The target is an acylphosphatase from Helcococcus, a small enzyme that hydrolyses acyl phosphates.

Target sequence: MSFWDLFKNKKAEEIPVFADSPLKAYECIFEGRVQGVGFRYTVFDYANKLNLQGWVKNLDNGNVEAVIQGPDEKVDHLIKMMDQYSFAKIEKLNKKEIAINEEFEGFEIR

The binder is a nanobody, which starts as: QVQLQESGGGLVQAGGSLRLSCAASGSILAIFLGGWYRQAPGKEREFVAGISLFGLIYYADSVKGRFTISRDNAKNTVYLQMNSLKPEDTAVYYCAVIAADDGDDGGDGDAEYEYWGQGTQVTVSS

Residues are numbered sequentially along each chain, with no antibody numbering scheme. All structures and outcomes described here are predictions from a structural model, unverified by experiment.

The site on the target spans an N-terminal helix (Phe3, Trp4, Leu6, Phe7), a loop from Gln35 to Gly38, the helix from Phe39 to Lys49, and the loop residues Tyr85 and Phe87. The starting nanobody meets it with all three CDR loops and part of its framework. Each design is made from, and compared with, the current lead, the best design up to that point.

## Design 1: I98F

In silico, the I98F variant's affinity falls far below that of the starting nanobody. Ile98, in CDR3, rests against the target's Trp4 and Tyr41, whereas the phenylalanine variant cannot be placed on the target with confidence. A rigid ring may fit poorly where the compact, branched isoleucine sits. Ile98 stays.

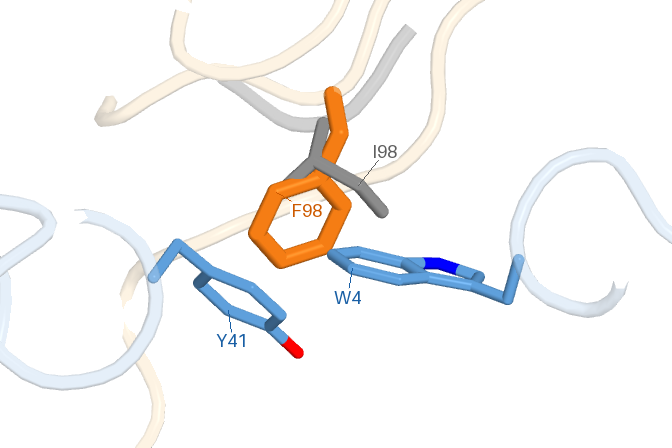
I98F beside target Trp4 and Tyr41, with the old side chain in gray, the new one in orange and target residues in blue. In every panel, a dashed line is a polar contact in that particular model; the text counts only contacts that most of the models share.

## Design 2: I51F

After I51F, the binder is predicted to bind more loosely, and the mutation is dropped. Ile51 in CDR2 only grazes the target's Phe7, yet the variant has no reliable binding mode. So slight a contact does not explain the loss; the larger ring might disturb the nanobody's own packing.

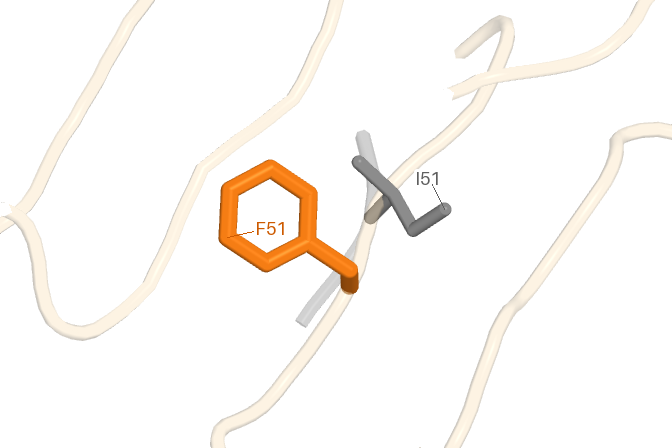
I51F, with no target residue near enough to be drawn.

## Design 3: Y58R

Due to Y58R, the modelled interaction is reinforced, and this design becomes the current lead. Tyr58 in CDR2 lies against the target's Phe7 and Lys10, and arginine keeps both contacts, as its long, partly nonpolar side chain allows. It also brings a positive charge close to Lys10, while the binder's Asp110 loses its salt bridge to target Arg40. Both changes would normally be unfavorable, so the contacts leave the gain unexplained.

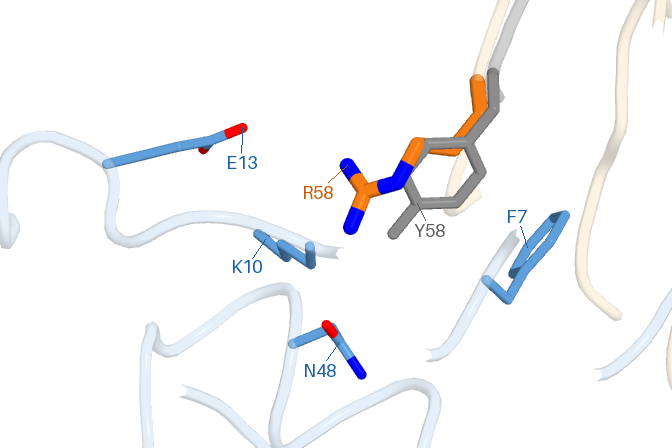
Y58R with target Phe7, Lys10, Glu13 and Asn48.

## Design 4: G35K

With G35K on the binder, predicted affinity increases over the current lead, and the mutation is carried forward. Gly35 in CDR1 hardly reaches the target's Phe3, while lysine packs against it. The methylene groups of lysine plausibly cover part of the ring that glycine leaves bare. The gain comes despite losses nearby: binder Leu33 leaves target Phe7, and binder Tyr37 gives up its packing on Phe3 and its hydrogen bond to that residue's backbone.

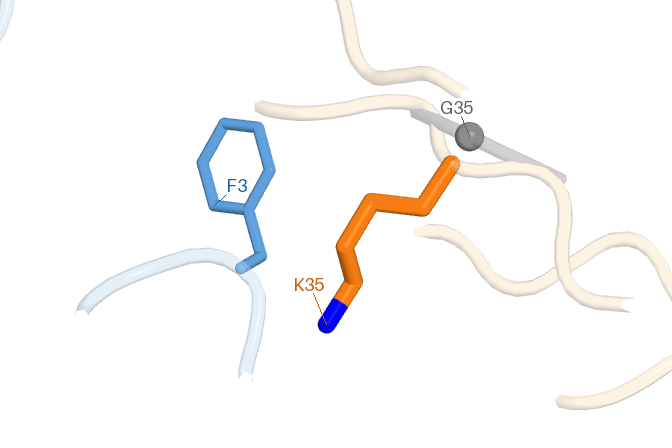
G35K beside target Phe3, with the old binder laid onto the new pose.

## Design 5: F32L

With F32L present, the binder's hold on the target is expected to loosen sharply. Phe32 in CDR1 covers the target's Val37, Gly38 and Tyr41, where the loop enters the helix, and with leucine no convincing complex forms. Leucine is also hydrophobic, which suggests that this spot needs the breadth and flatness of the ring. Phe32 is kept.

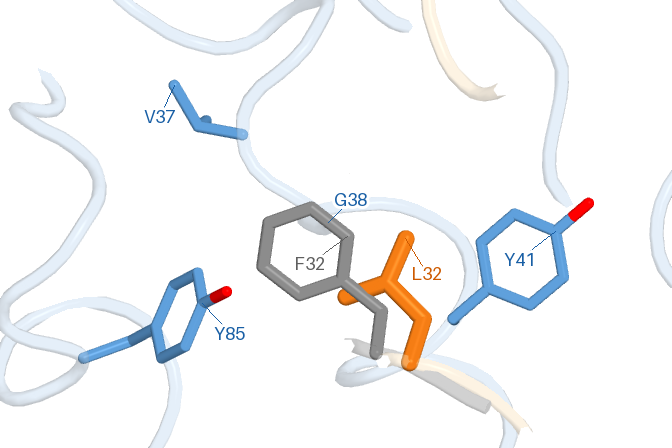
F32L with target Val37, Gly38, Tyr41 and Tyr85.

## Design 6: R58Y and A111G

Assessed with R58Y and A111G together, the binder is predicted to underperform the current lead by a wide margin. Arg58 in CDR2 by now leans on the target's Leu6 and Phe7, whereas the restored tyrosine makes no lasting contact. In CDR3, residue 111 only brushes target Gly36 as either alanine or glycine. The loss agrees with the earlier preference for arginine, but glycine could also loosen CDR3, and the two effects cannot be separated. Neither mutation is kept.

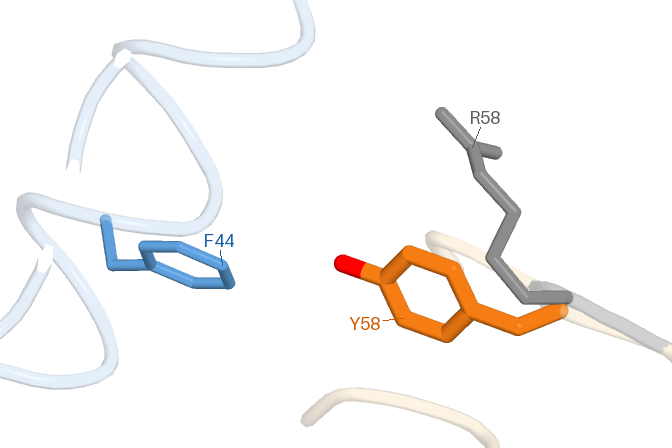
R58Y near target Phe44, with the old binder laid onto the new pose.

## Design 7: E112R

The computed affinity of the E112R variant declines steeply relative to the current lead. Glu112 in CDR3 hydrogen-bonds to the backbone of the target's Gly36, Val37 and Gly38, packs against both glycines and Tyr41, and forms a salt bridge with Arg40. Backbone amides beside a positive side chain make a natural site for an anion. Arginine presumably forfeits those bonds and is repelled by Arg40, and the variant finds no dependable pose. Glu112 stays.

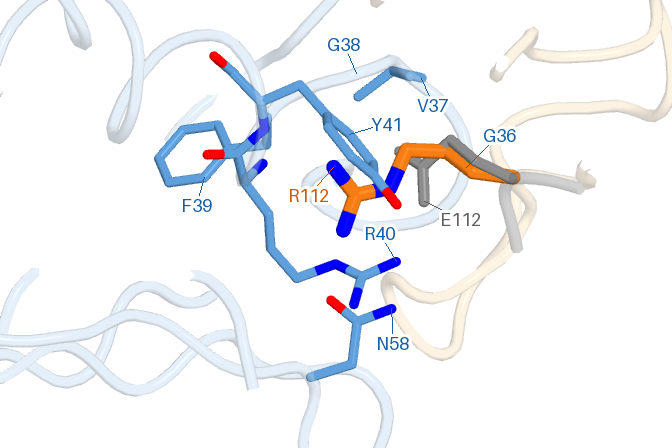
E112R with target Gly36 through Tyr41 and Asn58, the variant laid onto the earlier design's pose.

## Design 8: L29W

After L29W, the binder is expected to bind much more loosely. Leu29 in CDR1 sits against the target's Val37 and Phe87, and with tryptophan the nanobody's placement becomes uncertain. This hydrophobic patch may have room for leucine but not for a bulky indole, so Leu29 is retained.

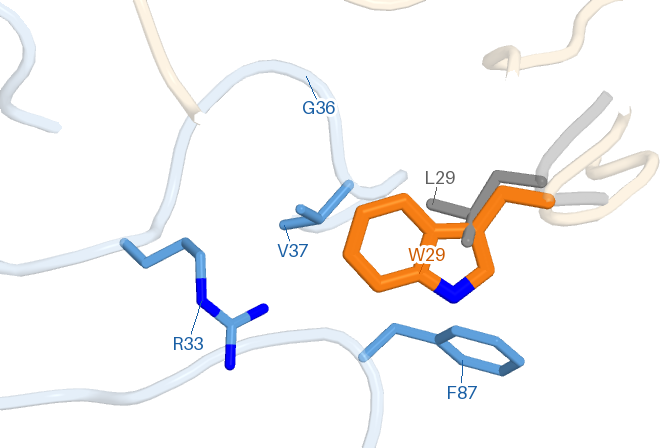
L29W with target Arg33, Gly36, Val37 and Phe87.

## Design 9: L56D

With L56D, the predicted strength of the interaction is about the same, and the current lead stands. Leu56 in CDR2 bridges two target helices, touching Phe7 on one and Phe44, Asp45, Asn48 and Lys49 on the other. The variant docks differently, with Asp56 forming a salt bridge to target Arg33. A negative charge is probably unwelcome beside Asp45 and finds a partner elsewhere, so the tie does not show that the original site accepts aspartate.

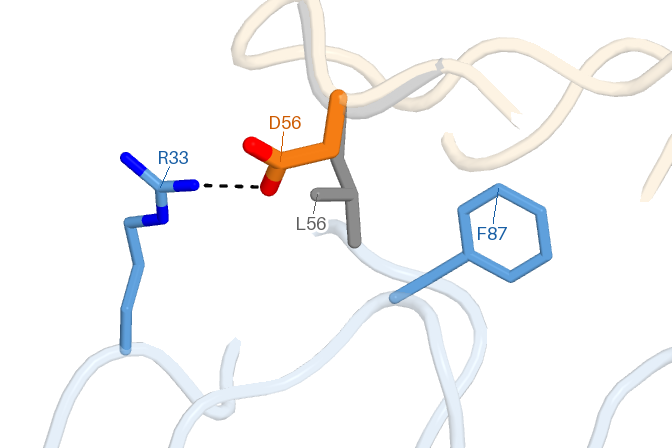
L56D with target Arg33 and Phe87, the old binder laid onto the new pose.

## Design 10: L33N

With L33N on the binder, predicted affinity drops far below the current lead's. Leu33 in CDR1 contacts the target's Phe3 and Trp4, while the asparagine variant yields no trustworthy complex. The two side chains are similar in size, so polarity is the likely problem: an amide gives up water to sit against these rings and gets little in return. The mutation is set aside.

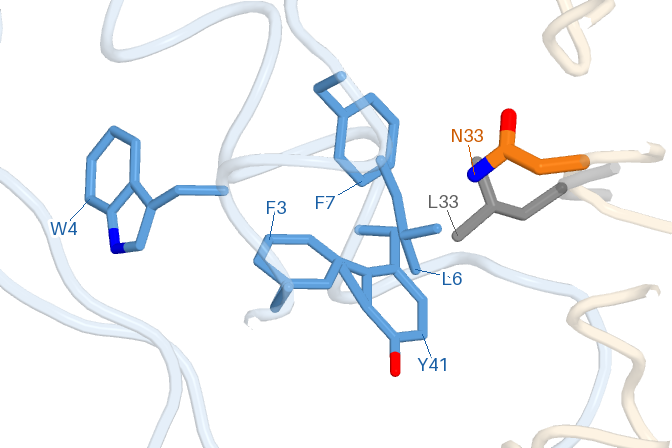
L33N with target Phe3, Trp4, Leu6, Phe7 and Tyr41.

## Design 11: F54R

When F54R is present, the binder's hold is expected to loosen. Phe54 in CDR2 nestles against the target's Thr42, Tyr46 and Tyr85, and its backbone hydrogen-bonds to Asp45 and Lys49. The variant adopts another pose, in which Arg54 has no consistent partner on the target. This largely aromatic patch seems to suit a neutral ring better than a flexible, charged chain, and Phe54 stays.

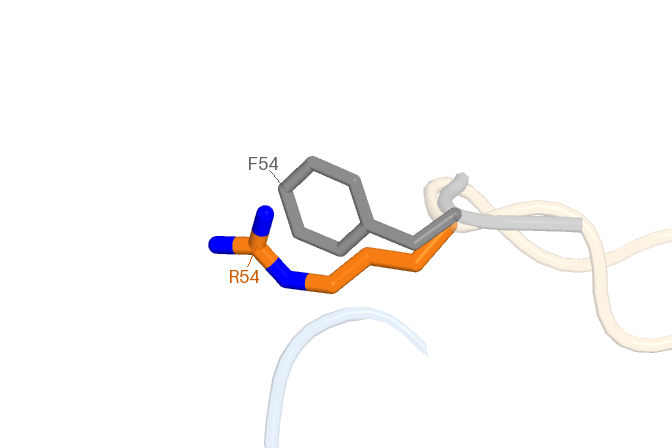
F54R with the old binder laid onto the new pose and no target residue close enough to show.

## Design 12: A30P

Assessed with A30P, the binder outperforms the current lead in the model and replaces it. Residue 30 in CDR1 touches the target's Phe87 as both alanine and proline, so no new partner accounts for the gain. Proline restricts the backbone and may hold the loop in its binding shape, or its ring may fit Phe87 more snugly.

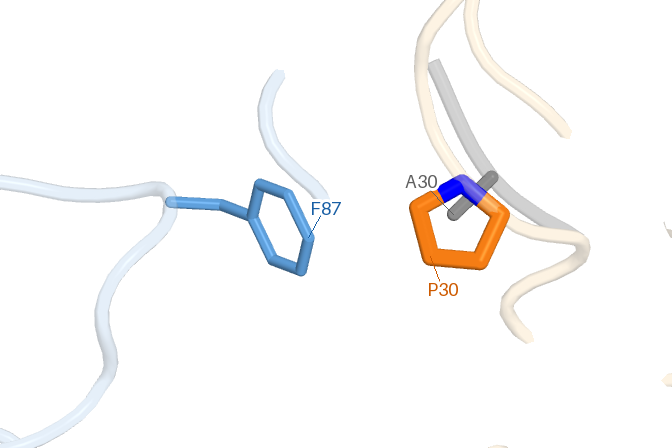
A30P beside target Phe87.

## Design 13: L33F and G55E

Due to L33F and G55E together, the predicted interaction is reinforced, and both pass into the current lead. In CDR1, Phe33 keeps leucine's contacts with the target's Phe3 and Trp4 and also reaches Tyr41 and Phe44, joining aromatic residues from both helices. In CDR2, Glu55 stays at the fringe of target Asp45 and Lys49, much like glycine. The wider aromatic packing is the more visible explanation and fits the poor result with asparagine, but neither mutation is tested alone, so the credit belongs to the pair.

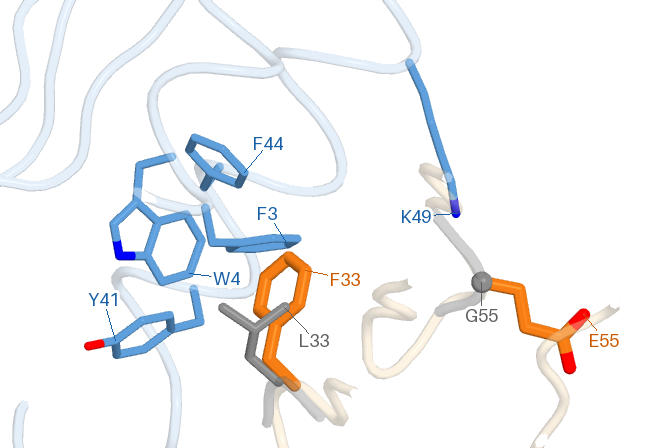
L33F and G55E with target Phe3, Trp4, Tyr41, Phe44 and Lys49.

## Design 14: S52D

After S52D, the binder is predicted to bind far more weakly. Ser52 in CDR2 sits against the target's Asp45 and hydrogen-bonds to it, whereas the variant has no well-defined placement. Aspartate would replace a hydrogen-bond donor with a carboxylate facing another carboxylate, making repulsion the probable cause. Ser52 is kept.

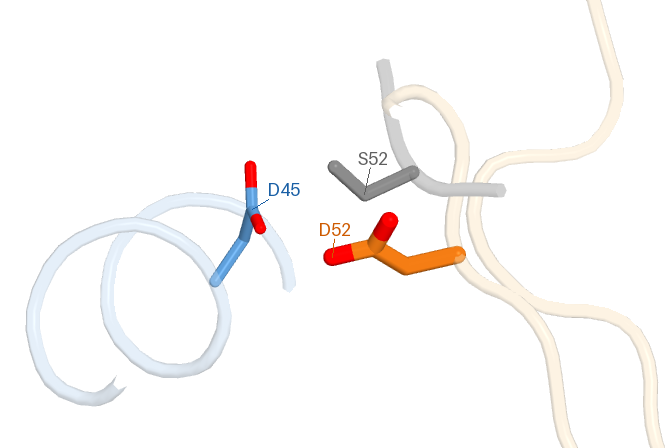
S52D beside target Asp45.

## Design 15: L56N

Due to L56N, the modelled interaction is severely undermined, and Leu56 stays. Asparagine at this CDR2 position still touches the target's Phe7 and Lys49 and adds a hydrogen bond to Asp45, but lacks leucine's packing against Phe44 and Asn48. The backbone of binder Phe54 also loses its own bond to Asp45. The design appears to trade one hydrogen bond for another while giving up nonpolar contact.

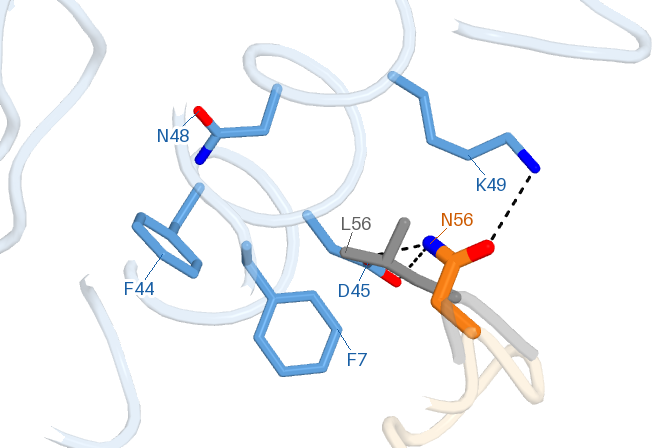
L56N with target Phe7, Phe44, Asp45, Asn48 and Lys49.

## Design 16: I98F

With I98F placed on the current lead, computed affinity decreases sharply. Ile98 in CDR3 now rests on the target's Tyr41 alone, and phenylalanine again leaves the complex without a credible arrangement. The same result in two backgrounds suggests a local misfit that the intervening mutations do not relieve. The mutation is dropped.

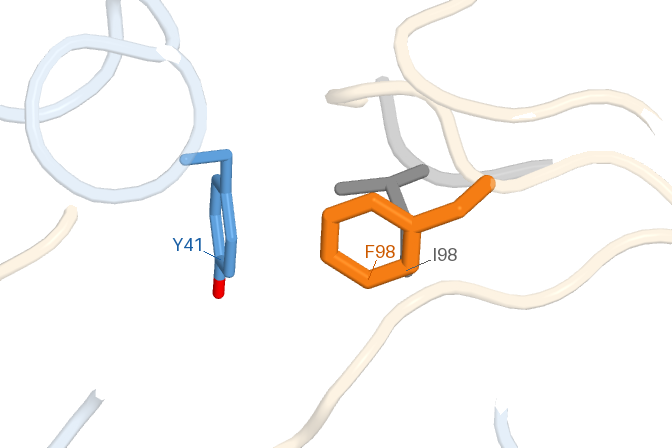
I98F beside target Tyr41.

## Design 17: L56N and I98F

With both L56N and I98F present, the binder's hold is predicted to loosen, though less than with either alone. The pose shifts, and Phe98 reaches the target's Phe3 and Trp4 as well as Tyr41. Asn56 hydrogen-bonds to the side chain and backbone of target Asp45 and touches Phe7 and Lys49, again without leucine's packing on Phe44 and Asn48.

Elsewhere, binder Phe32 trades target Val37 for Thr42, and binder Phe33 trades Tyr41 for Asp45. Binder Lys35 gains a hydrogen bond to the backbone of target Met1, while framework Phe47 leaves target Phe3. The shift may make room for the new ring at the cost of hydrophobic contacts around it. Neither mutation is kept.

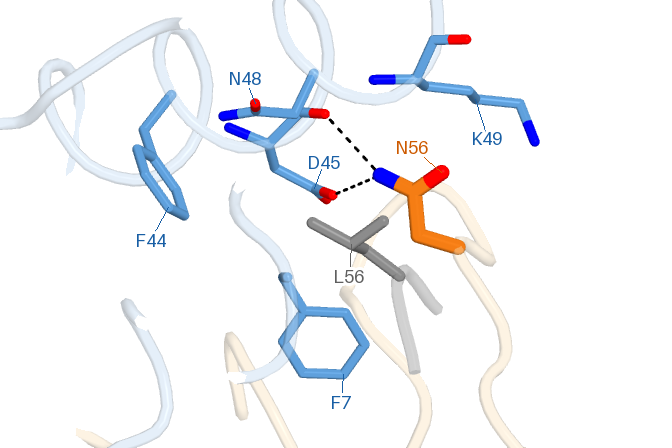
L56N in the double mutant, with target Phe7, Phe44, Asp45, Asn48 and Lys49.

## Design 18: I98L

Assessed with I98L, the binder is predicted to fall far short of the current lead. Leucine keeps the contact with target Tyr41 and adds Phe3, but framework Phe47 loses Phe3. In CDR2, Leu53 and Phe54 both come off target Tyr85. New contacts, from binder Ser52 to target Phe7 and from Phe54 and the Leu53 backbone to target Asp45, apparently do not compensate. Since leucine and isoleucine are the same size, shape seems to matter at position 98, and isoleucine stays.

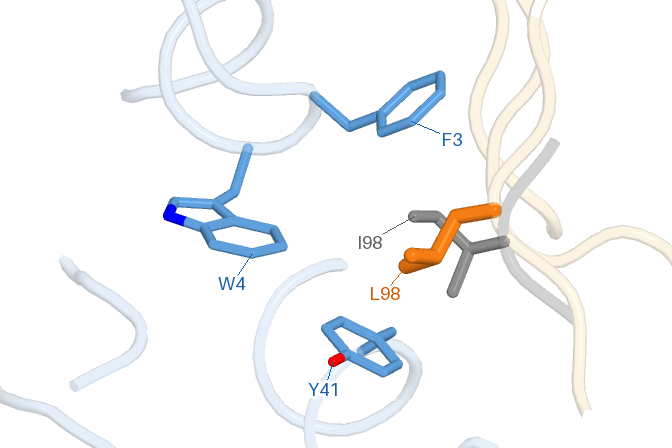
I98L with target Phe3, Trp4 and Tyr41.

## What the target wants

The best design overall is design 13, which carries A30P, L33F, G35K, G55E and Y58R. It is predicted to be far better than the starting nanobody, and its interface is modelled with confidence.

Final sequence: QVQLQESGGGLVQAGGSLRLSCAASGSILPIFFGKWYRQAPGKEREFVAGISLFELIRYADSVKGRFTISRDNAKNTVYLQMNSLKPEDTAVYYCAVIAADDGDDGGDGDAEYEYWGQGTQVTVSS

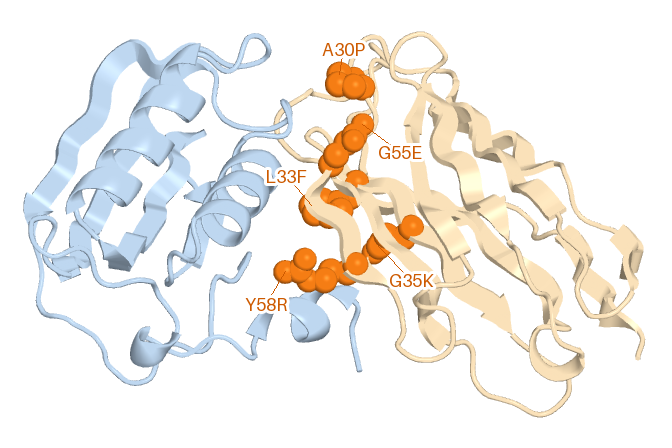
The whole final complex, with the target in pale blue, the binder in pale orange and side chains that differ from the start as orange spheres.

The predictions favor closely fitted hydrophobic side chains over the target's aromatic surface. In CDR1, that means Leu29 and Pro30 against target Phe87, Phe32 over Val37, Gly38 and Tyr41, and Phe33 (tested only with Glu55) between the two helices. In CDR2, Leu53 and Phe54 cover target Tyr85, and a nonpolar Leu56 suits the patch around Phe7 and Phe44. In CDR3, the beta-branched Ile98 is preferred against target Tyr41. The long side chains of Lys35 and Arg58 are favored along the target's N-terminal helix, which framework Phe47 also contacts.

The predictions also favor two polar anchors: an acidic residue at binder position 112 for the target's Gly36 to Gly38 backbone and Arg40, and a small hydrogen-bond donor at position 52 for target Asp45. They argue against positive charge at binder positions 54 and 112, negative charge at 52, asparagine at 33 or 56, larger rings at 29, 51 or 98, and loss of the ring at 32. Even a conservative change that adds a contact can lower predicted affinity, so each mutation is best judged across the whole interface.